# Side-chain edits in a minibinder for a Vibrio phage late control gene D protein

The chosen site on the Vibrio phage late control gene D protein (GPD) posed a problem of mixed chemistry. Its strands and loops placed greasy side chains among charged and polar groups, and a partner covering the former had to offer the latter some substitute for water. A 64-residue minibinder was edited against this surface. All structures were modelled, and each verdict on binding came from a prediction about the interface, not from a measurement.

Target sequence: MKQQTYIELFEHETQQVDQPACFSRFGRVVDFNKATNSVRINFADNPLEQPIWARLERHFEASELKLSVDNQARCWVEFVNQDLTLPVVTEIYFGVSGDGKELILSVDKLTVETSNELAIISGNAETHYRGKEGSVTTDAEHVTSKASVAQKILGGTIAIN

Starting binder: PRELARRLKELGATDVIFLPGPVVVEYPVKGKLYFANIPARGKSVDEVVEIAKRKIAKVKEYNQ

Structure prediction before any mutation:
């Protein structure tokens, strides 16, 4: 009853081959070139067999680009004239999200500044900086402090139990 | 490979990058560098150059 209609509809759908989806989408940064203001990215339904090069739409510092590569940062990918081979990256996202299990910082200098409190916590081991109280507290089941040359312990009072 | 890069530079490419499979053409449009990632596996130099012409034209048209 509808079998001949199915053949015509199926042939219609085949002849109306859907154009490749070209929606803007998330991608991952895998390499960069600061000199050309570009990144190598991968994204869903990439028609090529490997990550490809895209222009960055805005300026990024070399340290930002290195951070993005080290962590395979998510980025927003747009395509010139609906062409998946002509990607442009409009934004790179530097937040840890999803199942991000690792953050890599590879810098000559890292400064961490807070107005009130900094806490570094790993399970039951922690160090707290409380700036307004002027205190640093380390609390763990085990604490080892070792110096190969010299170790100094200075204070107005020193309590060892 | 050398001939392909030469012909792509005649089209206005500032650099040509050979990846496994695709060829990446770096070219300027209105003072900005753009990149065309061209599937080159199994294609002749002439075929890749023609694809490159079309990709470059798309970007130039987009930037009008």

The starting binder met the target mainly through its third strand, supported by the first two strands and the second helix. Each mutant was compared with the parent sequence, meaning the best design up to that point. All edits were made in the binder.

(1) N37H replaced a third-strand asparagine that lay against target Ile52 and Thr85 and hydrogen-bonded to the backbone of Trp53 and Thr85. The edit was predicted to be harmful. No reliable binding arrangement emerged, perhaps because a histidine ring could not reproduce the bonding geometry of the smaller amide.

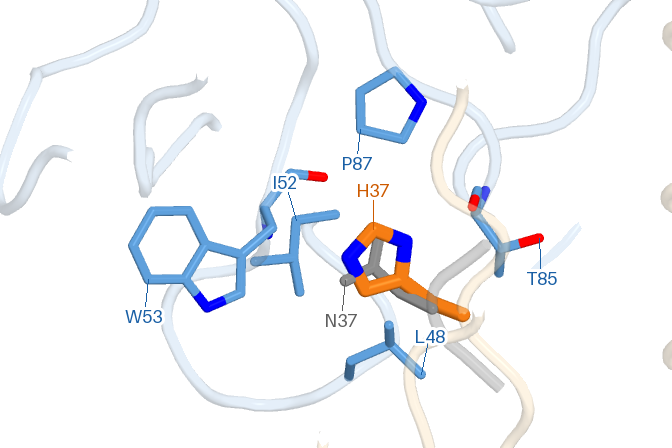
N37H is shown near target Ile52, Trp53 and Thr85, with the old side chain gray, the new one orange and target residues blue. These views use one predicted model apiece and draw its polar contacts as dashes; the discussion ignores those that don't recur across predictions.

(2) F35L changed the third-strand phenylalanine that covered target Ser38, Trp53, Ala54 and Arg55. Predicted binding was reduced, and the mutant could not be placed with confidence. Leucine kept the hydrophobic character, so the patch probably called for the breadth of a flat ring.

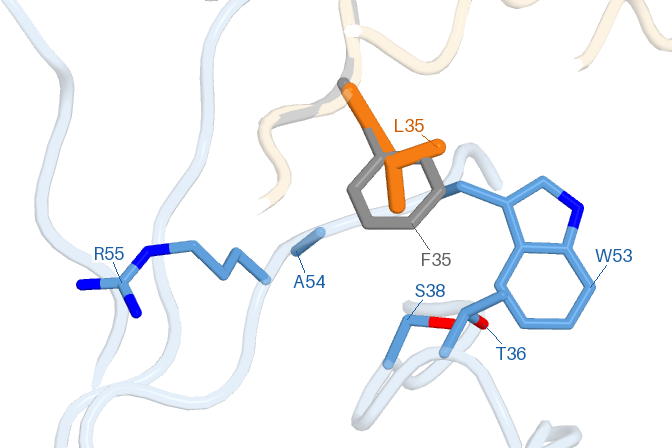
F35L is overlaid on the parent's pose beside target Ser38, Trp53, Ala54 and Arg55.

(3) L19D put an acid on the first strand, where leucine had rested against target Arg40 and Gln50. This mutant came out behind in the prediction, with no dependable pose. In this background, any attraction to the arginine apparently failed to repay the lost packing.

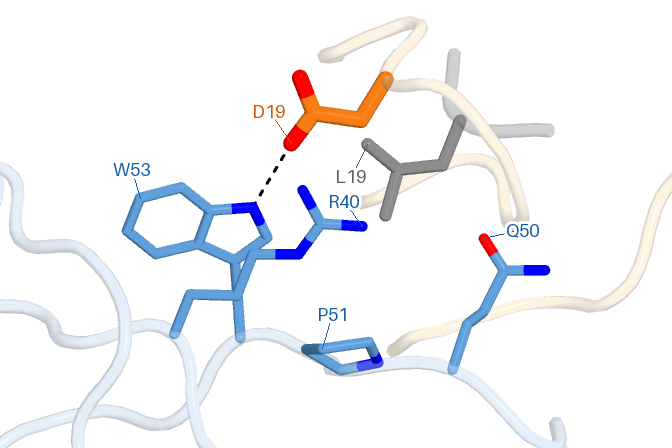
L19D is shown with target Arg40, Gln50 and Trp53.

(4) E26R reversed the charge of a second-strand glutamate that only grazed target Thr36. The change was computed to be unfavorable and left the binder's position uncertain. So faint an original contact did not explain the result.

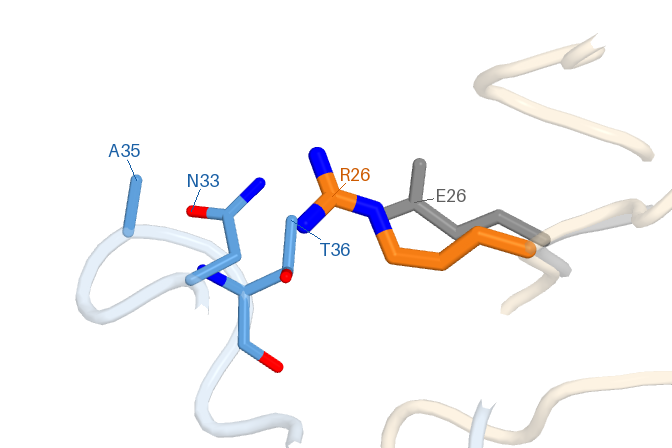
E26R is superimposed on the parent's pose near target Asn33, Ala35 and Thr36.

(5) L19F exchanged the leucine beside target Arg40 and Gln50 for an aromatic residue. It was predicted to be damaging, and no convincing complex was obtained. Extra hydrophobic bulk may have been a poor match for these polar neighbors.

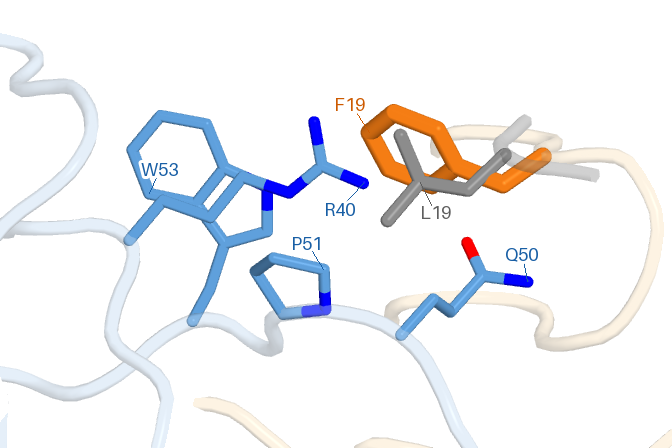
L19F is shown with target Arg40, Gln50, Pro51 and Trp53.

(6) L19P substituted proline for the same leucine, which packed against target Arg40 and Gln50. Predicted binding fell, and the pose was unresolved. Proline has little reach and no backbone NH, so it may have both given up contact and disturbed the strand.

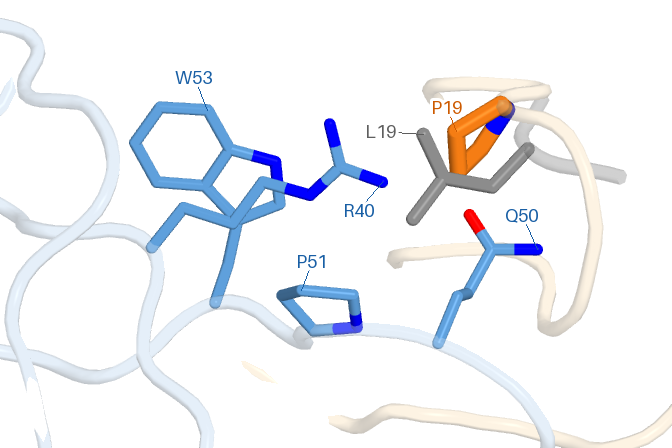
L19P is overlaid on the parent's pose near target Arg40 and Gln50.

(7) K55R and Y62L altered the second helix together. Binder Lys55 had formed a salt bridge with target Asp83, hydrogen-bonded to Thr85 and leaned on Leu86, while binder Tyr62 had touched target Val80. The pair was computed to be unfavorable and yielded no trustworthy pose. Either a bulkier cation or the loss of the ring could have been responsible.

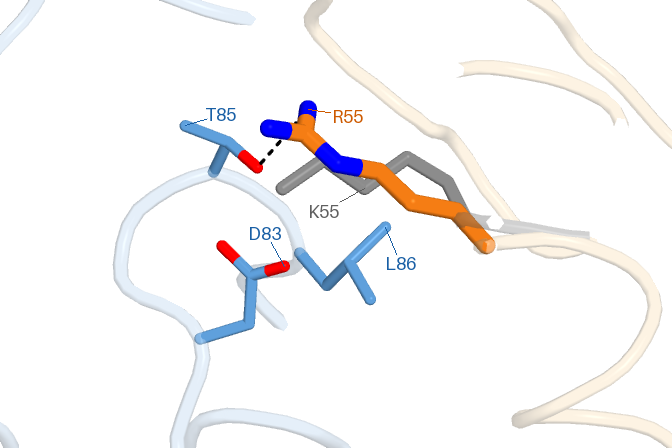
K55R is shown with target Asp83, Thr85 and Leu86.

(8) V24A and F35K changed two residues that packed against target Trp53, with the phenylalanine also covering Ser38, Ala54 and Arg55. The mutant came out behind in the prediction and lacked a credible placement. Losing the ring had already been costly in F35L, and lysine may also have repelled target Arg55, but the share due to V24A was unknown.

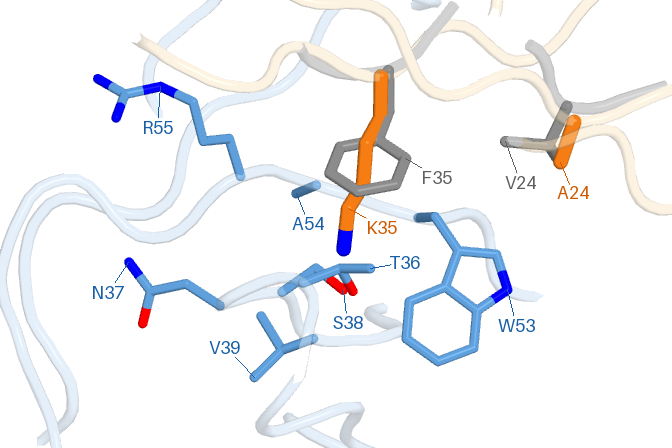
F35K and V24A are superimposed on the parent's pose around target Ser38, Trp53, Ala54 and Arg55.

(9) E26K placed lysine where glutamate had brushed target Thr36. The edit was predicted to be harmful, with no settled pose. Since arginine had behaved similarly, an effect on overall charge or on the binder's own fold was plausible, although the contacts offered no explanation.

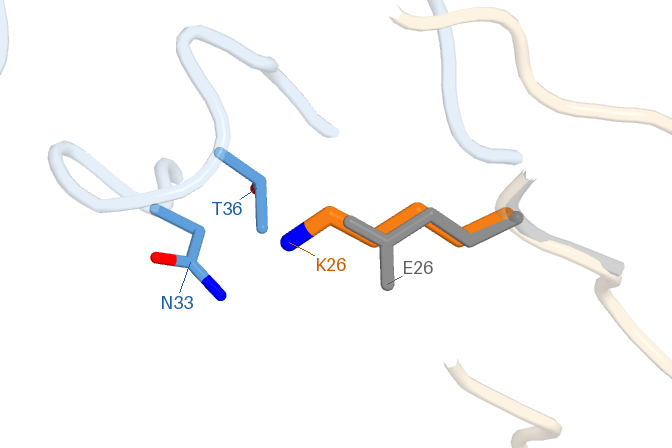
E26K is overlaid on the parent's pose near target Asn33 and Thr36.

(10) P22A and N37K removed a second-strand proline that lay on target Leu48 and Gln50, along with the asparagine bonded to the backbone of Trp53 and Thr85. Predicted binding was reduced, and the model found no reliable arrangement. Loss of the amide was a likely contributor, given N37H, but the two edits were not separated.

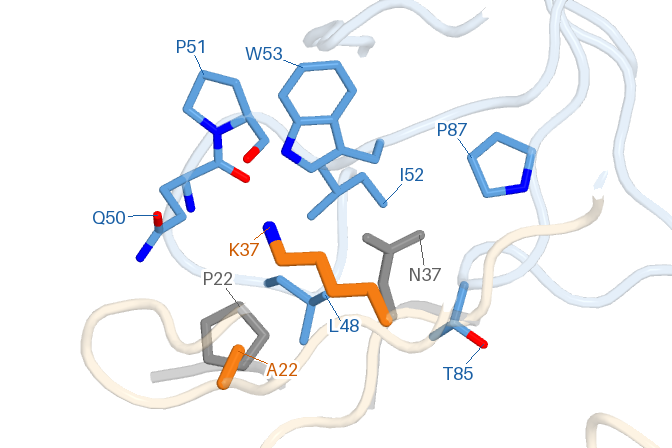
N37K and P22A are superimposed on the parent's pose near target Leu48, Gln50, Ile52, Trp53 and Thr85.

(11) L19E and P22M replaced the leucine against target Arg40 and Gln50 and the proline against Leu48 and Gln50. Predicted binding was greatly improved, and this mutant became the parent sequence. Glu19 formed a salt bridge with target Arg40, while Met22 kept the proline's contacts and extended to Ile52. Binder Tyr34 and Phe35 also gained contact with target Val80 and Thr36, respectively. Charge pairing and broader hydrophobic coverage were both plausible causes, and this comparison could not divide the credit.

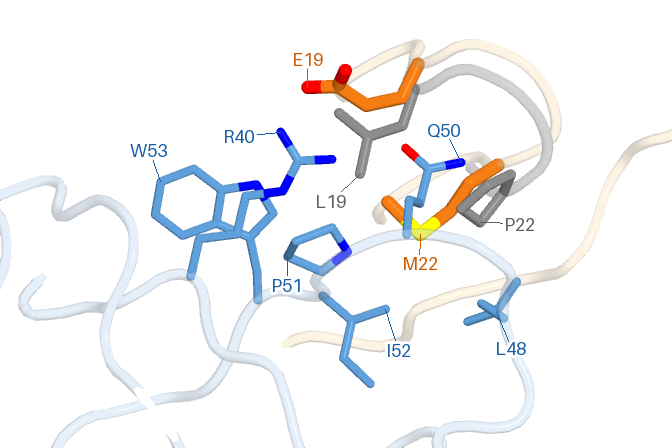
P22M and L19E are shown with target Arg40, Leu48, Gln50 and Ile52.

(12) N37V and V59F changed the asparagine bonded to the backbone of target Trp53 and Thr85, and a second-helix valine that touched Val80 and Leu86. The combination was predicted to be severely damaging, and no confident placement remained. Valine's side chain cannot form hydrogen bonds, and phenylalanine may have crowded the helix contact, but neither effect was isolated.

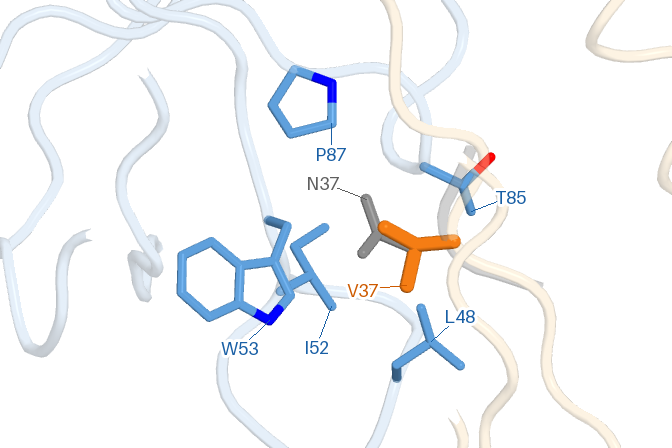
N37V is overlaid on the parent's pose beside target Ile52, Trp53 and Thr85.

(13) E19L restored leucine in place of the glutamate paired with target Arg40, leaving Met22 intact. The mutant came out far behind in the prediction. Leucine only skimmed target Arg40, Gln50 and Trp53. This isolated a large contribution from Glu19 in the Met22 background, most likely through its salt bridge.

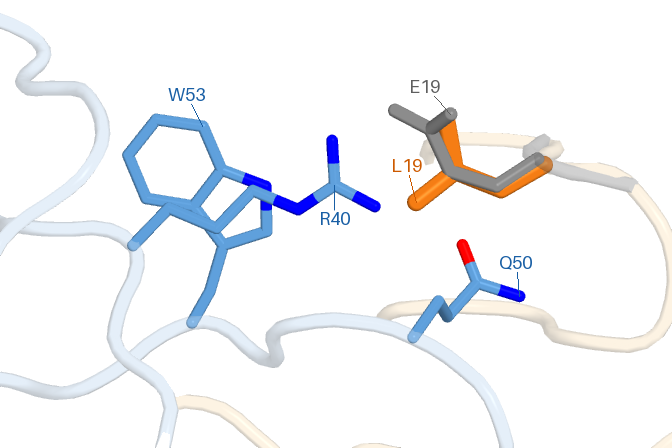
E19L is shown with target Arg40, Gln50 and Trp53.

(14) K32I removed a third-strand lysine that packed against target Arg55 despite their like charges. It was computed to be strongly unfavorable. Isoleucine still touched the arginine and the apparent repulsion was gone, so the contacts did not account for the loss. An awkward-looking charge pair was thus a poor guide to what could be replaced.

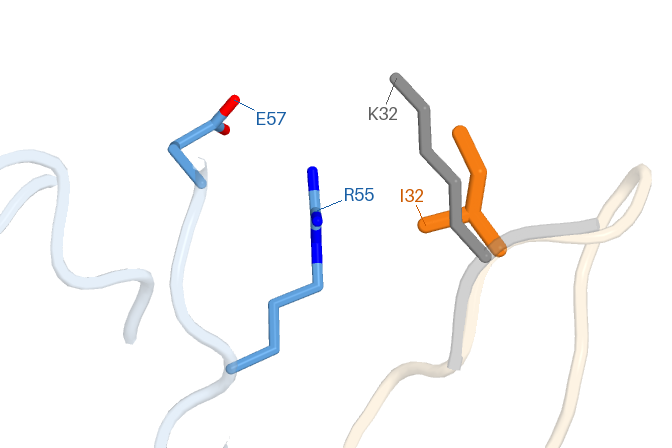
K32I is shown with target Arg55 and Glu57.

(15) A36M lengthened a third-strand alanine that had scarcely reached target Thr85 and Leu86. The edit was predicted to be highly advantageous and was carried into the parent sequence. Met36 packed against target Leu86 and binder Tyr34 gained contact with target Val88, although binder Lys55 and Val59 lost packing against target Asp83 and Val80, respectively. The longer nonpolar chain probably filled space that alanine had left open.

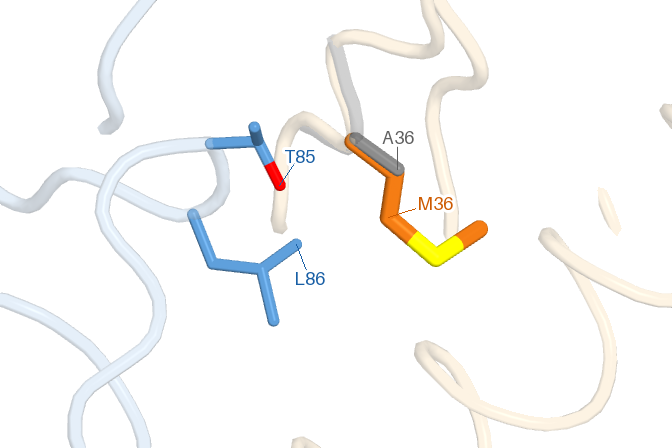
A36M is shown with target Thr85 and Leu86.

(16) M36L and K58R changed the methionine on target Leu86 and a second-helix lysine that touched Asn81 and Leu86 and formed a salt bridge with Asp83. Predicted binding was essentially unchanged, so the parent sequence was retained. Leu36 still met target Leu86. Arg58 kept the Asp83 bridge and added another to target Glu13 and a backbone hydrogen bond to Asn81. Elsewhere, binder Tyr34 lost target Val88, and binder Glu61 lost a hydrogen bond to target Asn81. Gains and losses may have cancelled.

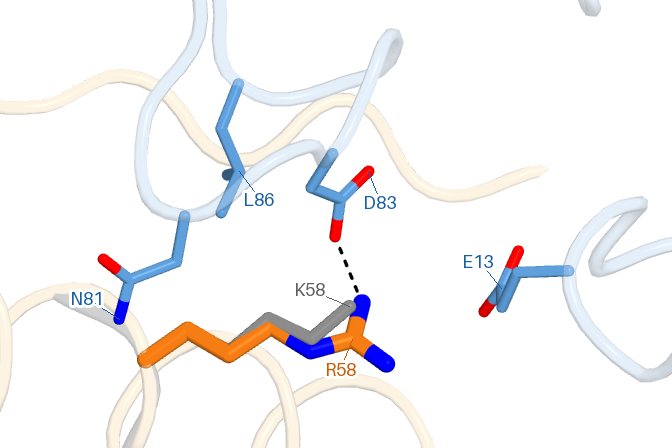
K58R is shown with target Glu13, Asn81, Asp83 and Leu86, with the old binder laid onto the new pose.

(17) L33A and E61K shortened the third-strand leucine on target Thr36 and reversed the charge of the second-helix glutamate hydrogen-bonded to Asn81. Predicted binding was sharply reduced. Ala33 made only glancing contact with target Arg55, as did Lys61 with target Asn81. Both original interactions had gone, and either loss could have dominated.

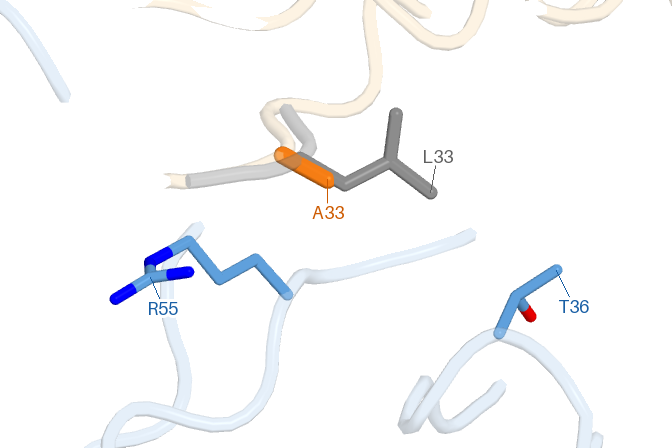
L33A is shown with target Thr36 and Arg55.

(18) E19D shortened the glutamate that, in this parent, paired with target Arg40 and hydrogen-bonded to Trp53. The edit was predicted to be tolerated but brought no clear gain, and Glu19 stayed. Aspartate kept the salt bridge without the hydrogen bond, suggesting that the charge mattered more here. Because L19D had fared poorly in the starting binder, the value of aspartate appeared to depend on its surroundings, which now included Met22 and Met36.

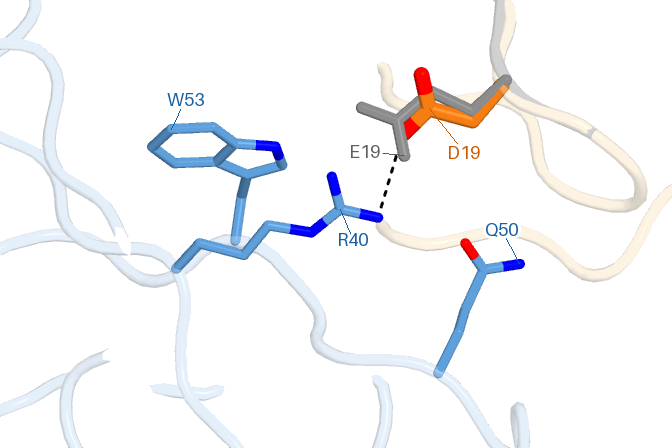
E19D is shown with target Arg40, Gln50 and Trp53.

(19) P39V and K55M replaced a third-strand proline on target Leu48 and the helix lysine that engaged Asp83, Thr85 and Leu86. The mutant came out behind in the prediction. Val39 still touched target Leu48, while Met55 packed against target Thr85 and Leu86 without the salt bridge or hydrogen bond. A hydrogen bond to target Gln50 also passed from the backbone of binder Pro20 to Glu19. The lysine's lost polar contacts were a likely cause, though P39V could not be excluded.

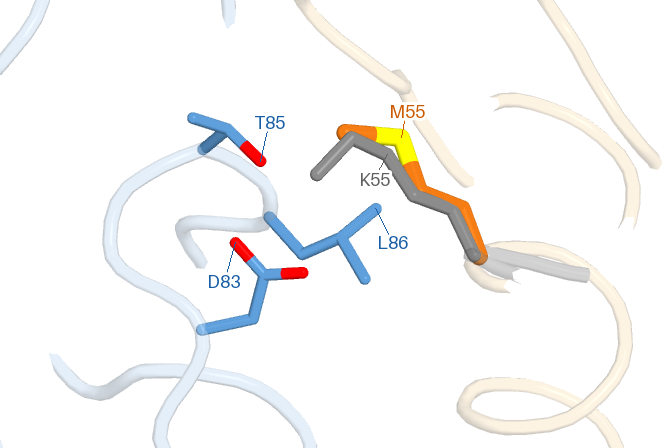
K55M is shown with target Asp83, Thr85 and Leu86.

The best design overall carried L19E, P22M and A36M. It had a confidently modelled interface and came out far ahead of the starting binder in the prediction.

Final binder: PRELARRLKELGATDVIFEPGMVVVEYPVKGKLYFMNIPARGKSVDEVVEIAKRKIAKVKEYNQ

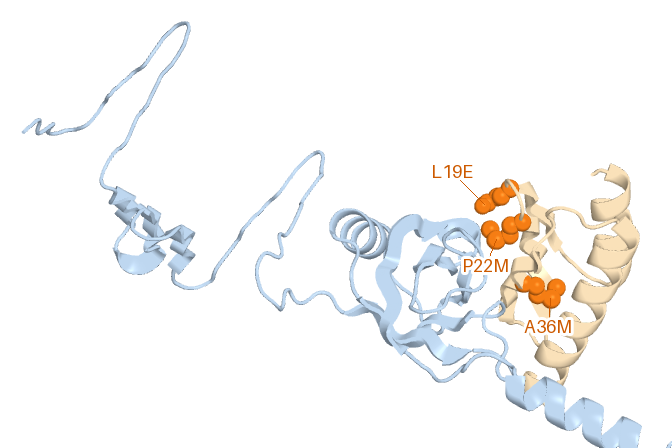
The whole final complex is shown with the target pale blue, the binder pale orange and the side chains that differ from the start as orange spheres.

The predictions favored a third strand with aromatic Phe35 over target Trp53 and Arg55, the small amide of Asn37 bonding to the target backbone, and a sizeable nonpolar residue at binder position 36 against target Leu86. They also favored an acid at binder position 19 facing target Arg40, in designs where Met22 spanned target Leu48, Gln50 and Ile52. Glutamate served there, as did aspartate once Met36 was also present. On the helix, the best model paired binder Lys55 and Lys58 with target Asp83, and evidence from combined edits supported keeping Lys55, Leu33 and Glu61. The predictions argued against replacing binder Phe35 or Asn37, putting hydrophobic residues at position 19, introducing a positive charge at position 26, or trading Lys32 for isoleucine.